# Fitting a Helical Minibinder to a SnoaL-like Domain

How does a small helical protein grip a surface that mixes charged side chains, aromatic rings and exposed backbone? Charges need counter-charges, rings need cover, and backbone groups need hydrogen-bond partners to replace water. This site on a bacterial SnoaL-like domain-containing protein poses all these problems at once.

Target sequence: MTETTARPDFVTKAHDATIEAATHFLETLGRGDMETLMTLWHDDGRLEFPFSPHAQAPVVGIENLRTYFSRTKGYKKPRGFPIKAVHPGADPEWVIIEFHGDLTNTRTGKDYSNEYVVIVQVTNGKVILFREFFDSLKRANEEG

Starting binder: MRERIRAFISEVIAEVVRDADESEDVDELGNRAANEVLDQIEASGLDADFDMDAFFYLRSLVYRRVKRAVRRARREAE

Predicted structure:
Amino acid sequence: MTETTARPDFVTKAHDATIEAATHFLETLGRGDMETLMTLWHDDGRLEFPFSPHAQAPVVGIENLRTYFSRTKGYKKPRGFPIKAVHPGADPEWVIIEFHGDLTNTRTGKDYSNEYVVIVQVTNGKVILFREFFDSLKRANEEG
Amino acid sequence: MRERIRAFISEVIAEVVRDADESEDVDELGNRAANEVLDQIEASGLDADFDMDAFFYLRSLVYRRVKRAVRRARREAE
């Protein structure tokens, strides 16, 4: 079955499964559903922030991830993460997603936003790596 | 009030270095230590004035110091 719109020849059912898992994860994160989000992480999951102006430490392992997201609810609330683009990797476990993020700083009540690129690895249907890149200058100004 | 937070950090680092299994992943130990410090800060109400940046900065600080201390202790044991 061939569609009329362009789809790269290398995209397989395994790529599609990764894309579905990663986009579902991101949509779950963007609505603030932390209980569901924990079911989508691999037990050895790793969250990274390479461009953080605060040198945010990676979060490693499901219990640390659970604590991290439970605690960050006290500081920020996502209002939606509309996806801009999805780029499957050559390895079907990997996908890159560009998205816009709308959030509220819950301590100040101010809304803020950023532009993101995330590198996601999915294995056995679970997210094992979520490497999040964002505009560091905008983040340093936080509420700009 | 910063002196109390520094004391919590020092106490947690000492406990983690003393109690950590040689086989434990240093990144996971750093995360757990940051959680323990934040638990104490929250129990003491010292986070009442934290903004988001203070939270992320403190978490990262504890993480880095624990990893450095654990790595140093492991080198000195061998």
């Amino acid at each position: 079955m061939t569609e009329t719109t362009a789809r790269p020849d290398f995209v397989t059912k395994a790529h599609d499964a990764t894309i579905e898992a990663a986009t579902h994860f991101l949509e779950t994160l963007g609505r603030g559903d932390m209980e569901t989000l924990m079911t989508l992480w691999h037990d050895d999951g790793r969250l990274e922030f390479p461009f953080s102006p605060h040198a945010q430490a990676p979060v490693v392992g499901i219990e640390n991830l659970r604590t991290y997201f439970s605690r960050t609810k006290g500081y920020k609330k996502p209002r939606g993460f509309p996806i801009k683009a999805v780029h499957p990797g050559a390895d079907p476990e990997w996908v890159i997603i560009e998205f816009h993020g709308d959030l509220t700083n819950t301590r100040t009540g101010k809304d803020y936003s950023n532009e993101y690129v995330v590198i996601v690895q999915v294995t056995n249907g679970k997210v094992i790596l979520f490497r999040e890149f964002f505009d560091s200058l905008k983040r340093a100004n936080e509420e700009g | 009030m910063r002196e109390r937070i520094r004391a919590f950090i020092s106490e947690v680092i000492a406990e983690v270095v003393r109690d950590a299994d040689e086989s434990e992943d240093v990144d996971e130990l750093g995360n757990r230590a940051a959680n323990e410090v934040l638990d104490q800060i929250e129990a003491s109400g010292l986070d009442a004035d934290f903004d988001m940046d203070a939270f992320f900065y403190l978490r990262s600080l504890v993480y880095r110091r624990v990893k450095r201390a654990v790595r140093r202790a492991r080198r000195e044991a061998e």

All structures here are computer models, and all binding effects are predicted from them rather than measured. Each trial alters the current lead, initially the starting binder. Substituted residues are always the binder's, and the partners they touch are the target's.

## 1. E28L/M52I

Q: Glu28, on the binder's second helix, rests against Val60. Met52, on the third, lies against Tyr75, Lys76 and Tyr112. Does E28L/M52I damage predicted binding?

A: It does, and the lead stays. Leu28 keeps Val60, while Ile52 keeps Tyr75 and Lys76 but misses Tyr112. Branched isoleucine may lack methionine's reach, though either substitution could be responsible.

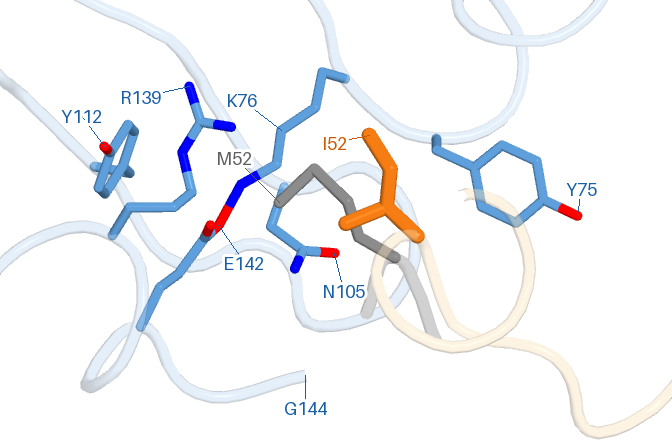
M52I near the target's Tyr75, Lys76 and Tyr112, with the old side chain gray, the new one orange and target residues blue. Each close-up shows one of several predicted models, with close polar atoms joined by dashes; a bond that most other predictions lack is treated as absent in the text.

## 2. F50Y/Y57F/R59K

Q: Loop residue Phe50 hydrogen-bonds through its backbone to Arg107. On the third helix, Tyr57 has no lasting partner, while Arg59 bonds to Ala57's backbone and leans on Tyr68. Should F50Y/Y57F/R59K attach better?

A: No, it is predicted to attach far less well. Phe57 gains His54, but Tyr50 loses Arg107 and Lys59 only grazes Tyr68. The lost hydrogen bonds may outweigh the new ring contact.

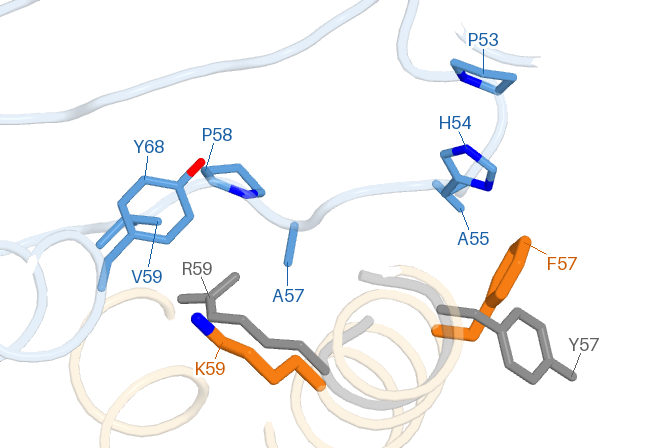
R59K and Y57F near the target's His54, Ala57 and Tyr68.

## 3. E42Q/F55V

Q: Glu42, on the second helix, forms a salt bridge with Arg71. Phe55, on the third, nestles against Arg71, Thr72 and Tyr75. What is the net effect of E42Q/F55V?

A: A large predicted loss. Neutral Gln42 lets go, and little Val55 hardly reaches Arg71 or Tyr75. Taking both a counter-charge and a covering ring from Arg71 probably explains it.

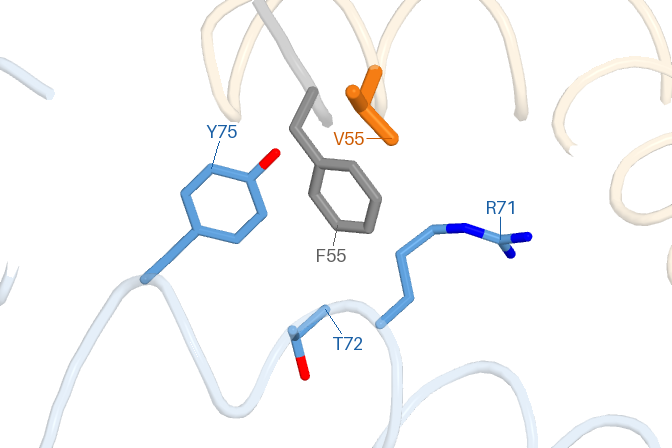
F55V beside the target's Arg71, Thr72 and Tyr75.

## 4. E28Y/D39H

Q: Glu28 touches Val60, and Asp39, further along the same helix, pairs with Arg71. Does E28Y/D39H harm binding?

A: Yes, severely, in the model. Tyr28 merely brushes the surface around Val60, and the binder's Asn31 loses its bond to that residue's backbone. His39, lacking a negative charge, scarcely meets Arg71. A poorly seated ring and a missing salt bridge could both contribute.

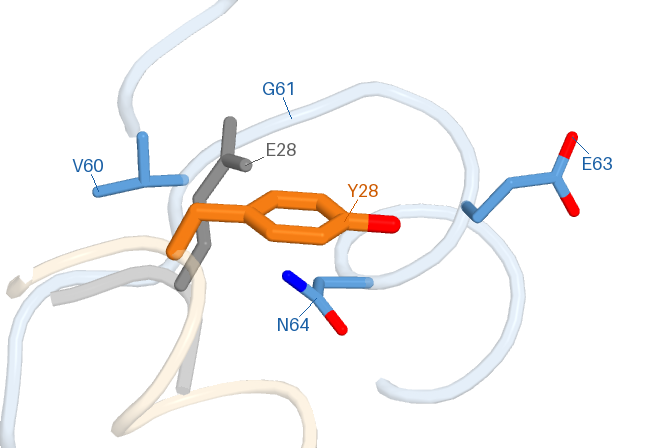
E28Y beside the target's Val60, Gly61, Glu63 and Asn64.

## 5. E28L/E42F/R59M

Q: Glu28 meets Val60, Glu42 pairs with Arg71, and Arg59 engages Ala57 and Tyr68. Will E28L/E42F/R59M hold the target better?

A: No, the predicted hold is much weaker. Leu28 retains Val60 and Phe42 lies against Arg71, but the salt bridge is gone and Met59 finds no stable partner. Nonpolar contact seems a poor exchange for these polar links.

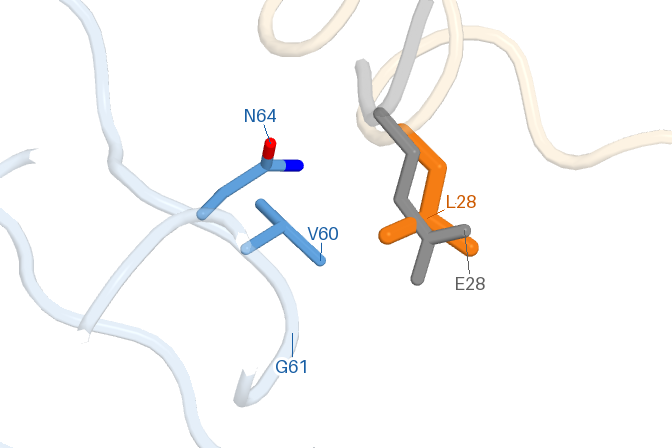
E28L near the target's Val60, Gly61 and Asn64.

## 6. N31K/R59L/Y63N

Q: Asn31, on the second helix, hydrogen-bonds to the backbone of Pro58 and Val60. On the third, Arg59 bonds to Ala57 and Tyr63 covers Ala57 and Pro58. What does N31K/R59L/Y63N do overall?

A: Predicted binding falls steeply. The model cannot place this variant reliably, so its contacts are unknown. All the replaced side chains held the same target loop, which plausibly loses too much support at once.

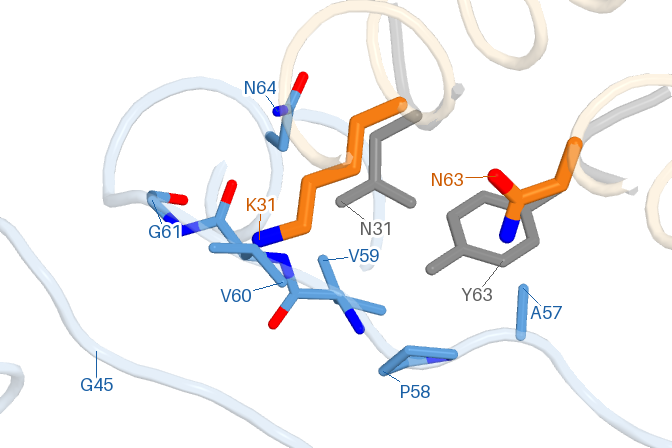
N31K and Y63N, overlaid on the current lead's pose, near the target's Ala57, Pro58 and Val60.

## 7. N35D/M52S/F55I

Q: Asn35, on the second helix, hydrogen-bonds to Asn64 and Arg71. Met52 and Phe55 flank Tyr75, with Phe55 also touching Arg71 and Thr72. Is N35D/M52S/F55I damaging?

A: Yes, predicted binding suffers greatly. Asp35 gains a salt bridge to Arg71 but drops Asn64. Ser52 no longer reaches Tyr112, and Ile55 keeps only Tyr75. Extra charge pairing apparently cannot make up for the lost bulk and hydrogen bonding.

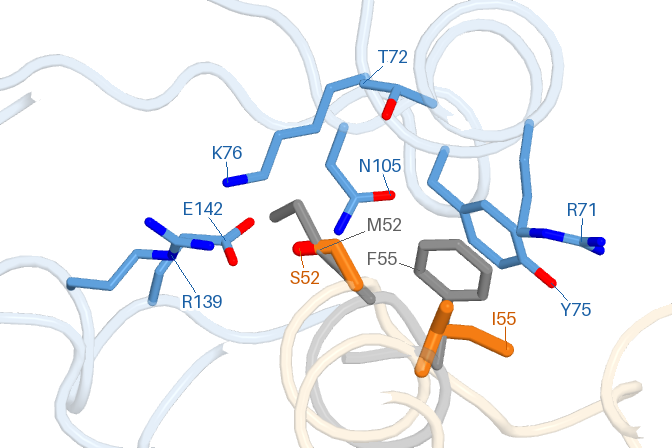
M52S and F55I near the target's Arg71, Thr72, Tyr75 and Lys76.

## 8. L38G/F50M/R59K

Q: Leu38, on the second helix, lies against Arg71. Phe50's backbone bonds to Arg107, and Arg59 meets Ala57 and Tyr68. Does L38G/F50M/R59K attach more firmly?

A: No, far less firmly by prediction, and no trustworthy bound arrangement emerges. Glycine removes a side chain and tends to destabilize helices, but that explanation is only a guess here.

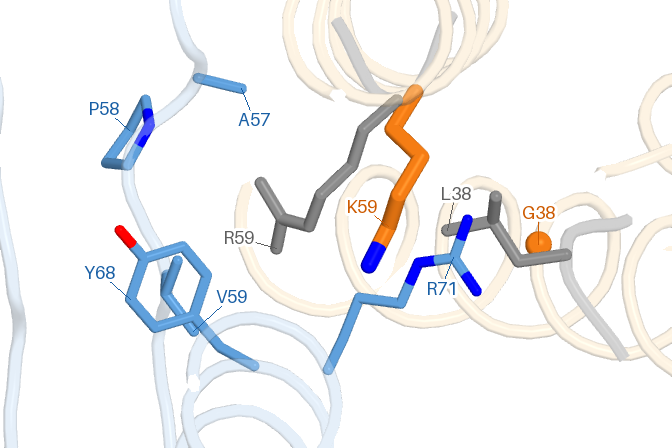
R59K and L38G near the target's Ala57, Tyr68 and Arg71.

## 9. E28R/R32K

Q: Glu28 sits against Val60, and Arg32, a helical turn away, just skims Asn64. Where does E28R/R32K leave binding?

A: With a predicted net gain, making this the current lead. Arg28 keeps Val60, adds a salt bridge to Asp44 and makes a backbone hydrogen bond with Asn64. Lys32 still only skims Asn64. Reversing the charge near an acidic target loop is the likelier cause, although it is not tested alone.

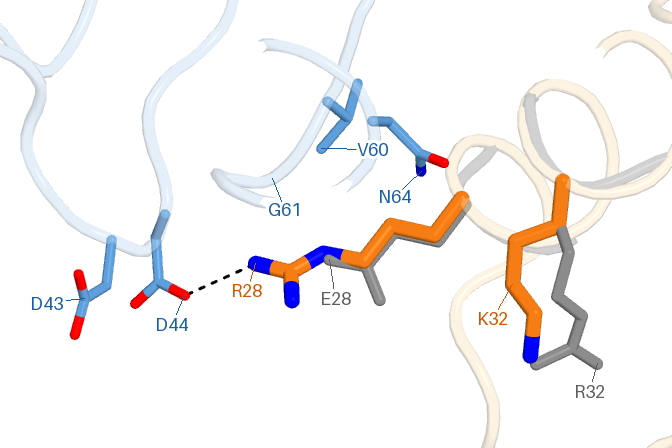
E28R and R32K near the target's Asp44, Val60 and Asn64.

## 10. R28L/S60M

Q: Arg28 now engages Asp44, Val60 and Asn64. Ser60, on the third helix, hydrogen-bonds to Ala55's backbone. Does R28L/S60M impair binding?

A: It does, with a large predicted drop. Leu28 keeps only Val60, and Met60 touches Ala55 without bonding to it. Both positions trade a polar link for simple contact, which probably accounts for the loss.

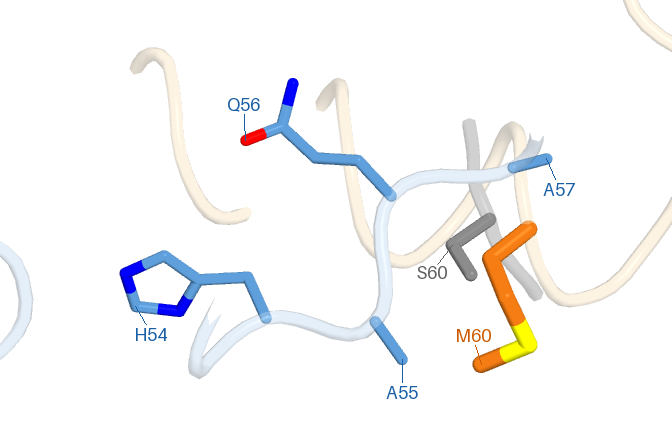
S60M beside the target's His54, Ala55, Gln56 and Ala57.

## 11. A20S/M52F/F56V

Q: Loop residue Ala20 has no regular partner. Met52 touches Tyr75, Lys76, Asn105 and Tyr112, while Phe56, also on the third helix, touches His54, Gln56, Tyr68 and Thr72. Would A20S/M52F/F56V attach better?

A: Yes, it is predicted to, and it becomes the current lead. Phe52 lies against Tyr75, Lys76 and Arg139, and its backbone bonds to Gly144's backbone. Val56 keeps only Gln56, and Ser20 stays clear. The binder's Phe55 now reaches Tyr68. An aromatic face suits tyrosine and cationic neighbors, and valine may give the helix room to settle, but their contributions cannot be separated.

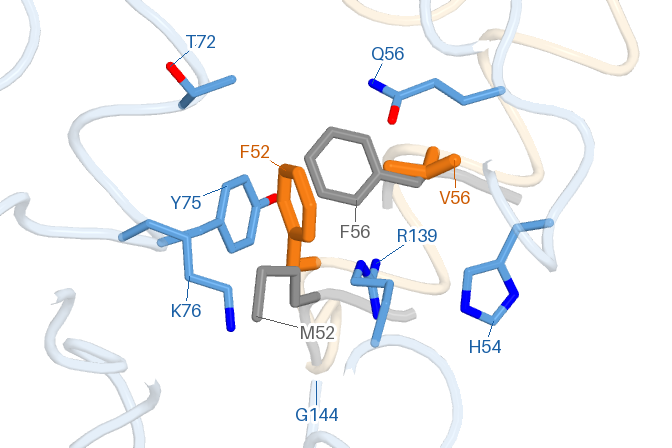
M52F and F56V near the target's Gln56, Tyr75, Lys76, Arg139 and Gly144.

## 12. D51E/Y63R

Q: Loop residue Asp51 touches Gly144, and Tyr63 covers Ala57 and Pro58. What is the net result of D51E/Y63R?

A: A heavy loss in predicted binding. Glu51 makes only glancing contact with Tyr75 and Gly144. Arg63 still meets Ala57 and Pro58 but brings positive charge close to the target's Arg46, so repulsion is a likely contributor.

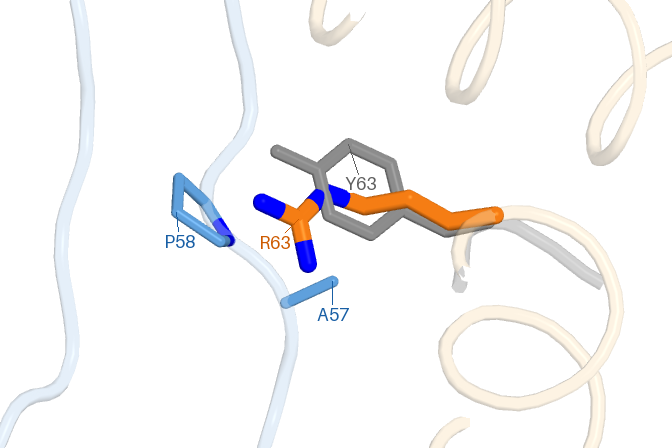
Y63R beside the target's Ala57 and Pro58.

## 13. F52R/S60Y

Q: Phe52 sits among Tyr75, Lys76 and Arg139, with a backbone bond to Gly144. In this lead, Ser60 bonds to Ala57's backbone. Does F52R/S60Y hurt binding?

A: Yes, predicted binding declines. Arg52 keeps the side-chain neighbors but loses Gly144 and crowds the positive charges of Lys76 and Arg139. Tyr60 touches Ala55 and Ala57 without serine's hydrogen bond. Repulsion and lost bonds may share the blame.

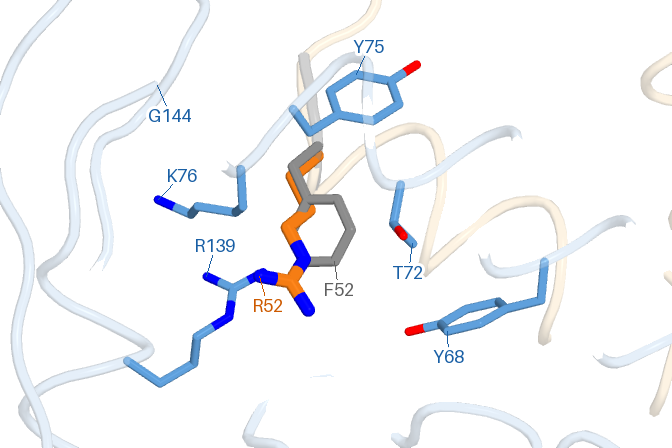
F52R among the target's Tyr75, Lys76, Arg139 and Gly144.

## 14. V12I/R64Y

Q: Val12, on the first helix, has no settled target contact. Arg64, on the third, hydrogen-bonds to Ala55's backbone. Does V12I/R64Y improve attachment?

A: No, the prediction is about as before, so the lead stands. Ile12 stays out of the interface, and Tyr64 rests on Ala57. Either the ring compensates or the original bond contributes little.

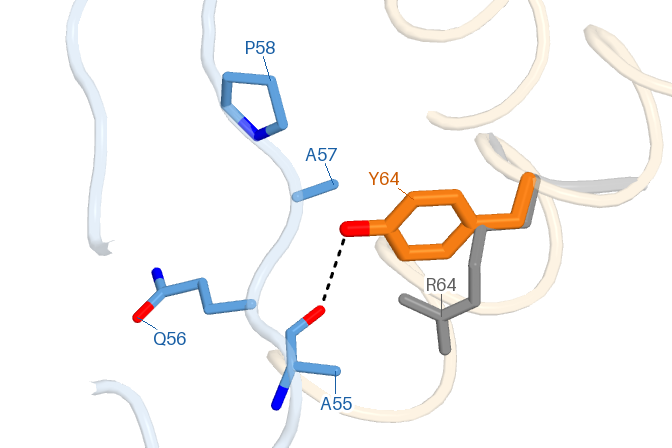
R64Y near the target's Ala55, Gln56 and Ala57.

## 15. D51G/R59T

Q: Asp51 touches Gly144. Arg59 now bonds to the backbone of Ala57 and Pro58 and leans on Tyr68. What does D51G/R59T amount to?

A: Essentially no predicted change, and it is not adopted. Gly51 just grazes Tyr75 and Thr59 has no steady partner, while the binder's Arg28 and Arg64 gain contact with the target's Gly61 and Ala55, respectively. The contacts do not readily explain this tolerance, which cautions against blaming earlier losses on Arg59 alone.

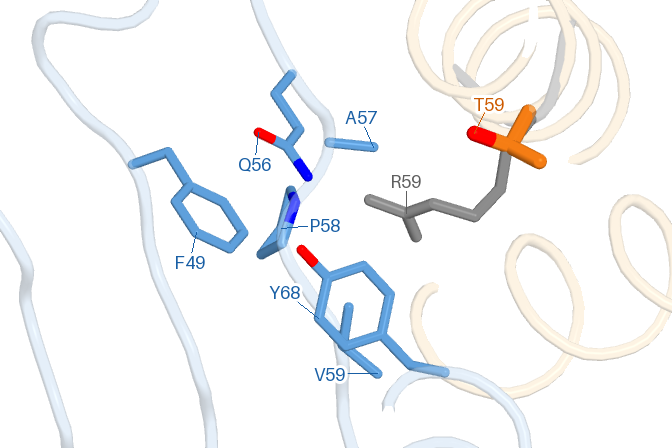
R59T near the target's Ala57, Pro58 and Tyr68.

## 16. D27A/Y63F

Q: Asp27, on the second helix, pairs with Arg46 and touches Val60. Tyr63 covers Ala57 and Pro58. Does D27A/Y63F damage binding?

A: It doesn't; predicted binding is about the same, and the lead is unchanged. Ala27 keeps Val60 without the salt bridge, and Phe63 preserves the ring contacts. Both that bridge and the tyrosine hydroxyl appear dispensable, unless the effects cancel.

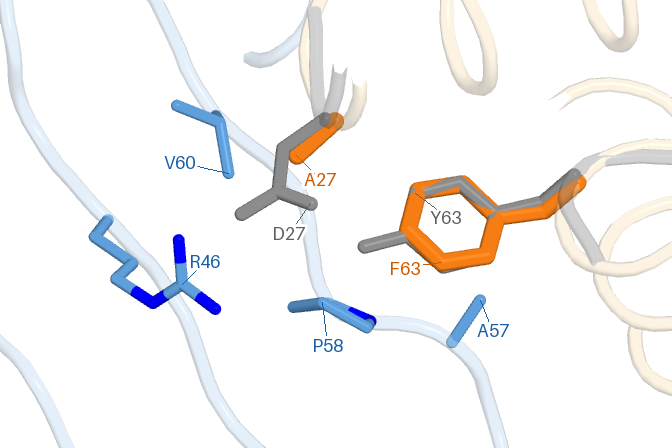
Y63F and D27A near the target's Arg46, Ala57, Pro58 and Val60.

## What this target wants

The best design comes from trial 11 and carries A20S/E28R/R32K/M52F/F56V. It is predicted to bind better than the start, with a confidently modelled interface.

Final binder: MRERIRAFISEVIAEVVRDSDESEDVDRLGNKAANEVLDQIEASGLDADFDFDAFVYLRSLVYRRVKRAVRRARREAE

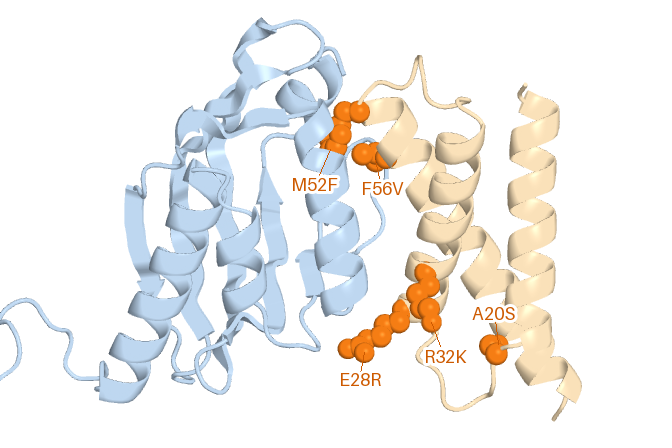
The final complex, with the target pale blue, the binder pale orange and side chains that differ from the start as orange spheres.

Because substitutions come in groups, the lessons for single positions are inferences. The predictions favor surrounding the target's Arg71 with the binder's acidic Asp39 and Glu42, hydrogen-bonding Asn35, and nonpolar Leu38 and Phe55. They favor a second ring at binder position 52, against the target's Tyr75, Lys76 and Arg139, alongside a smaller valine at 56.

Along the target loop from Ala55 to Val60, the preferred binder offers compact hydrogen-bonding side chains at 31 and 60 and an aromatic ring at 63. Arginine at 28 suits the target's Asp44. Binder positions 27, 59 and 64 look more forgiving, at least in the final design.

The predictions argue against putting positive charge at binder positions 52 or 63, shrinking Phe55, removing the acids around the target's Arg71, or trading the polar links at 28 and 60 for nonpolar contact alone.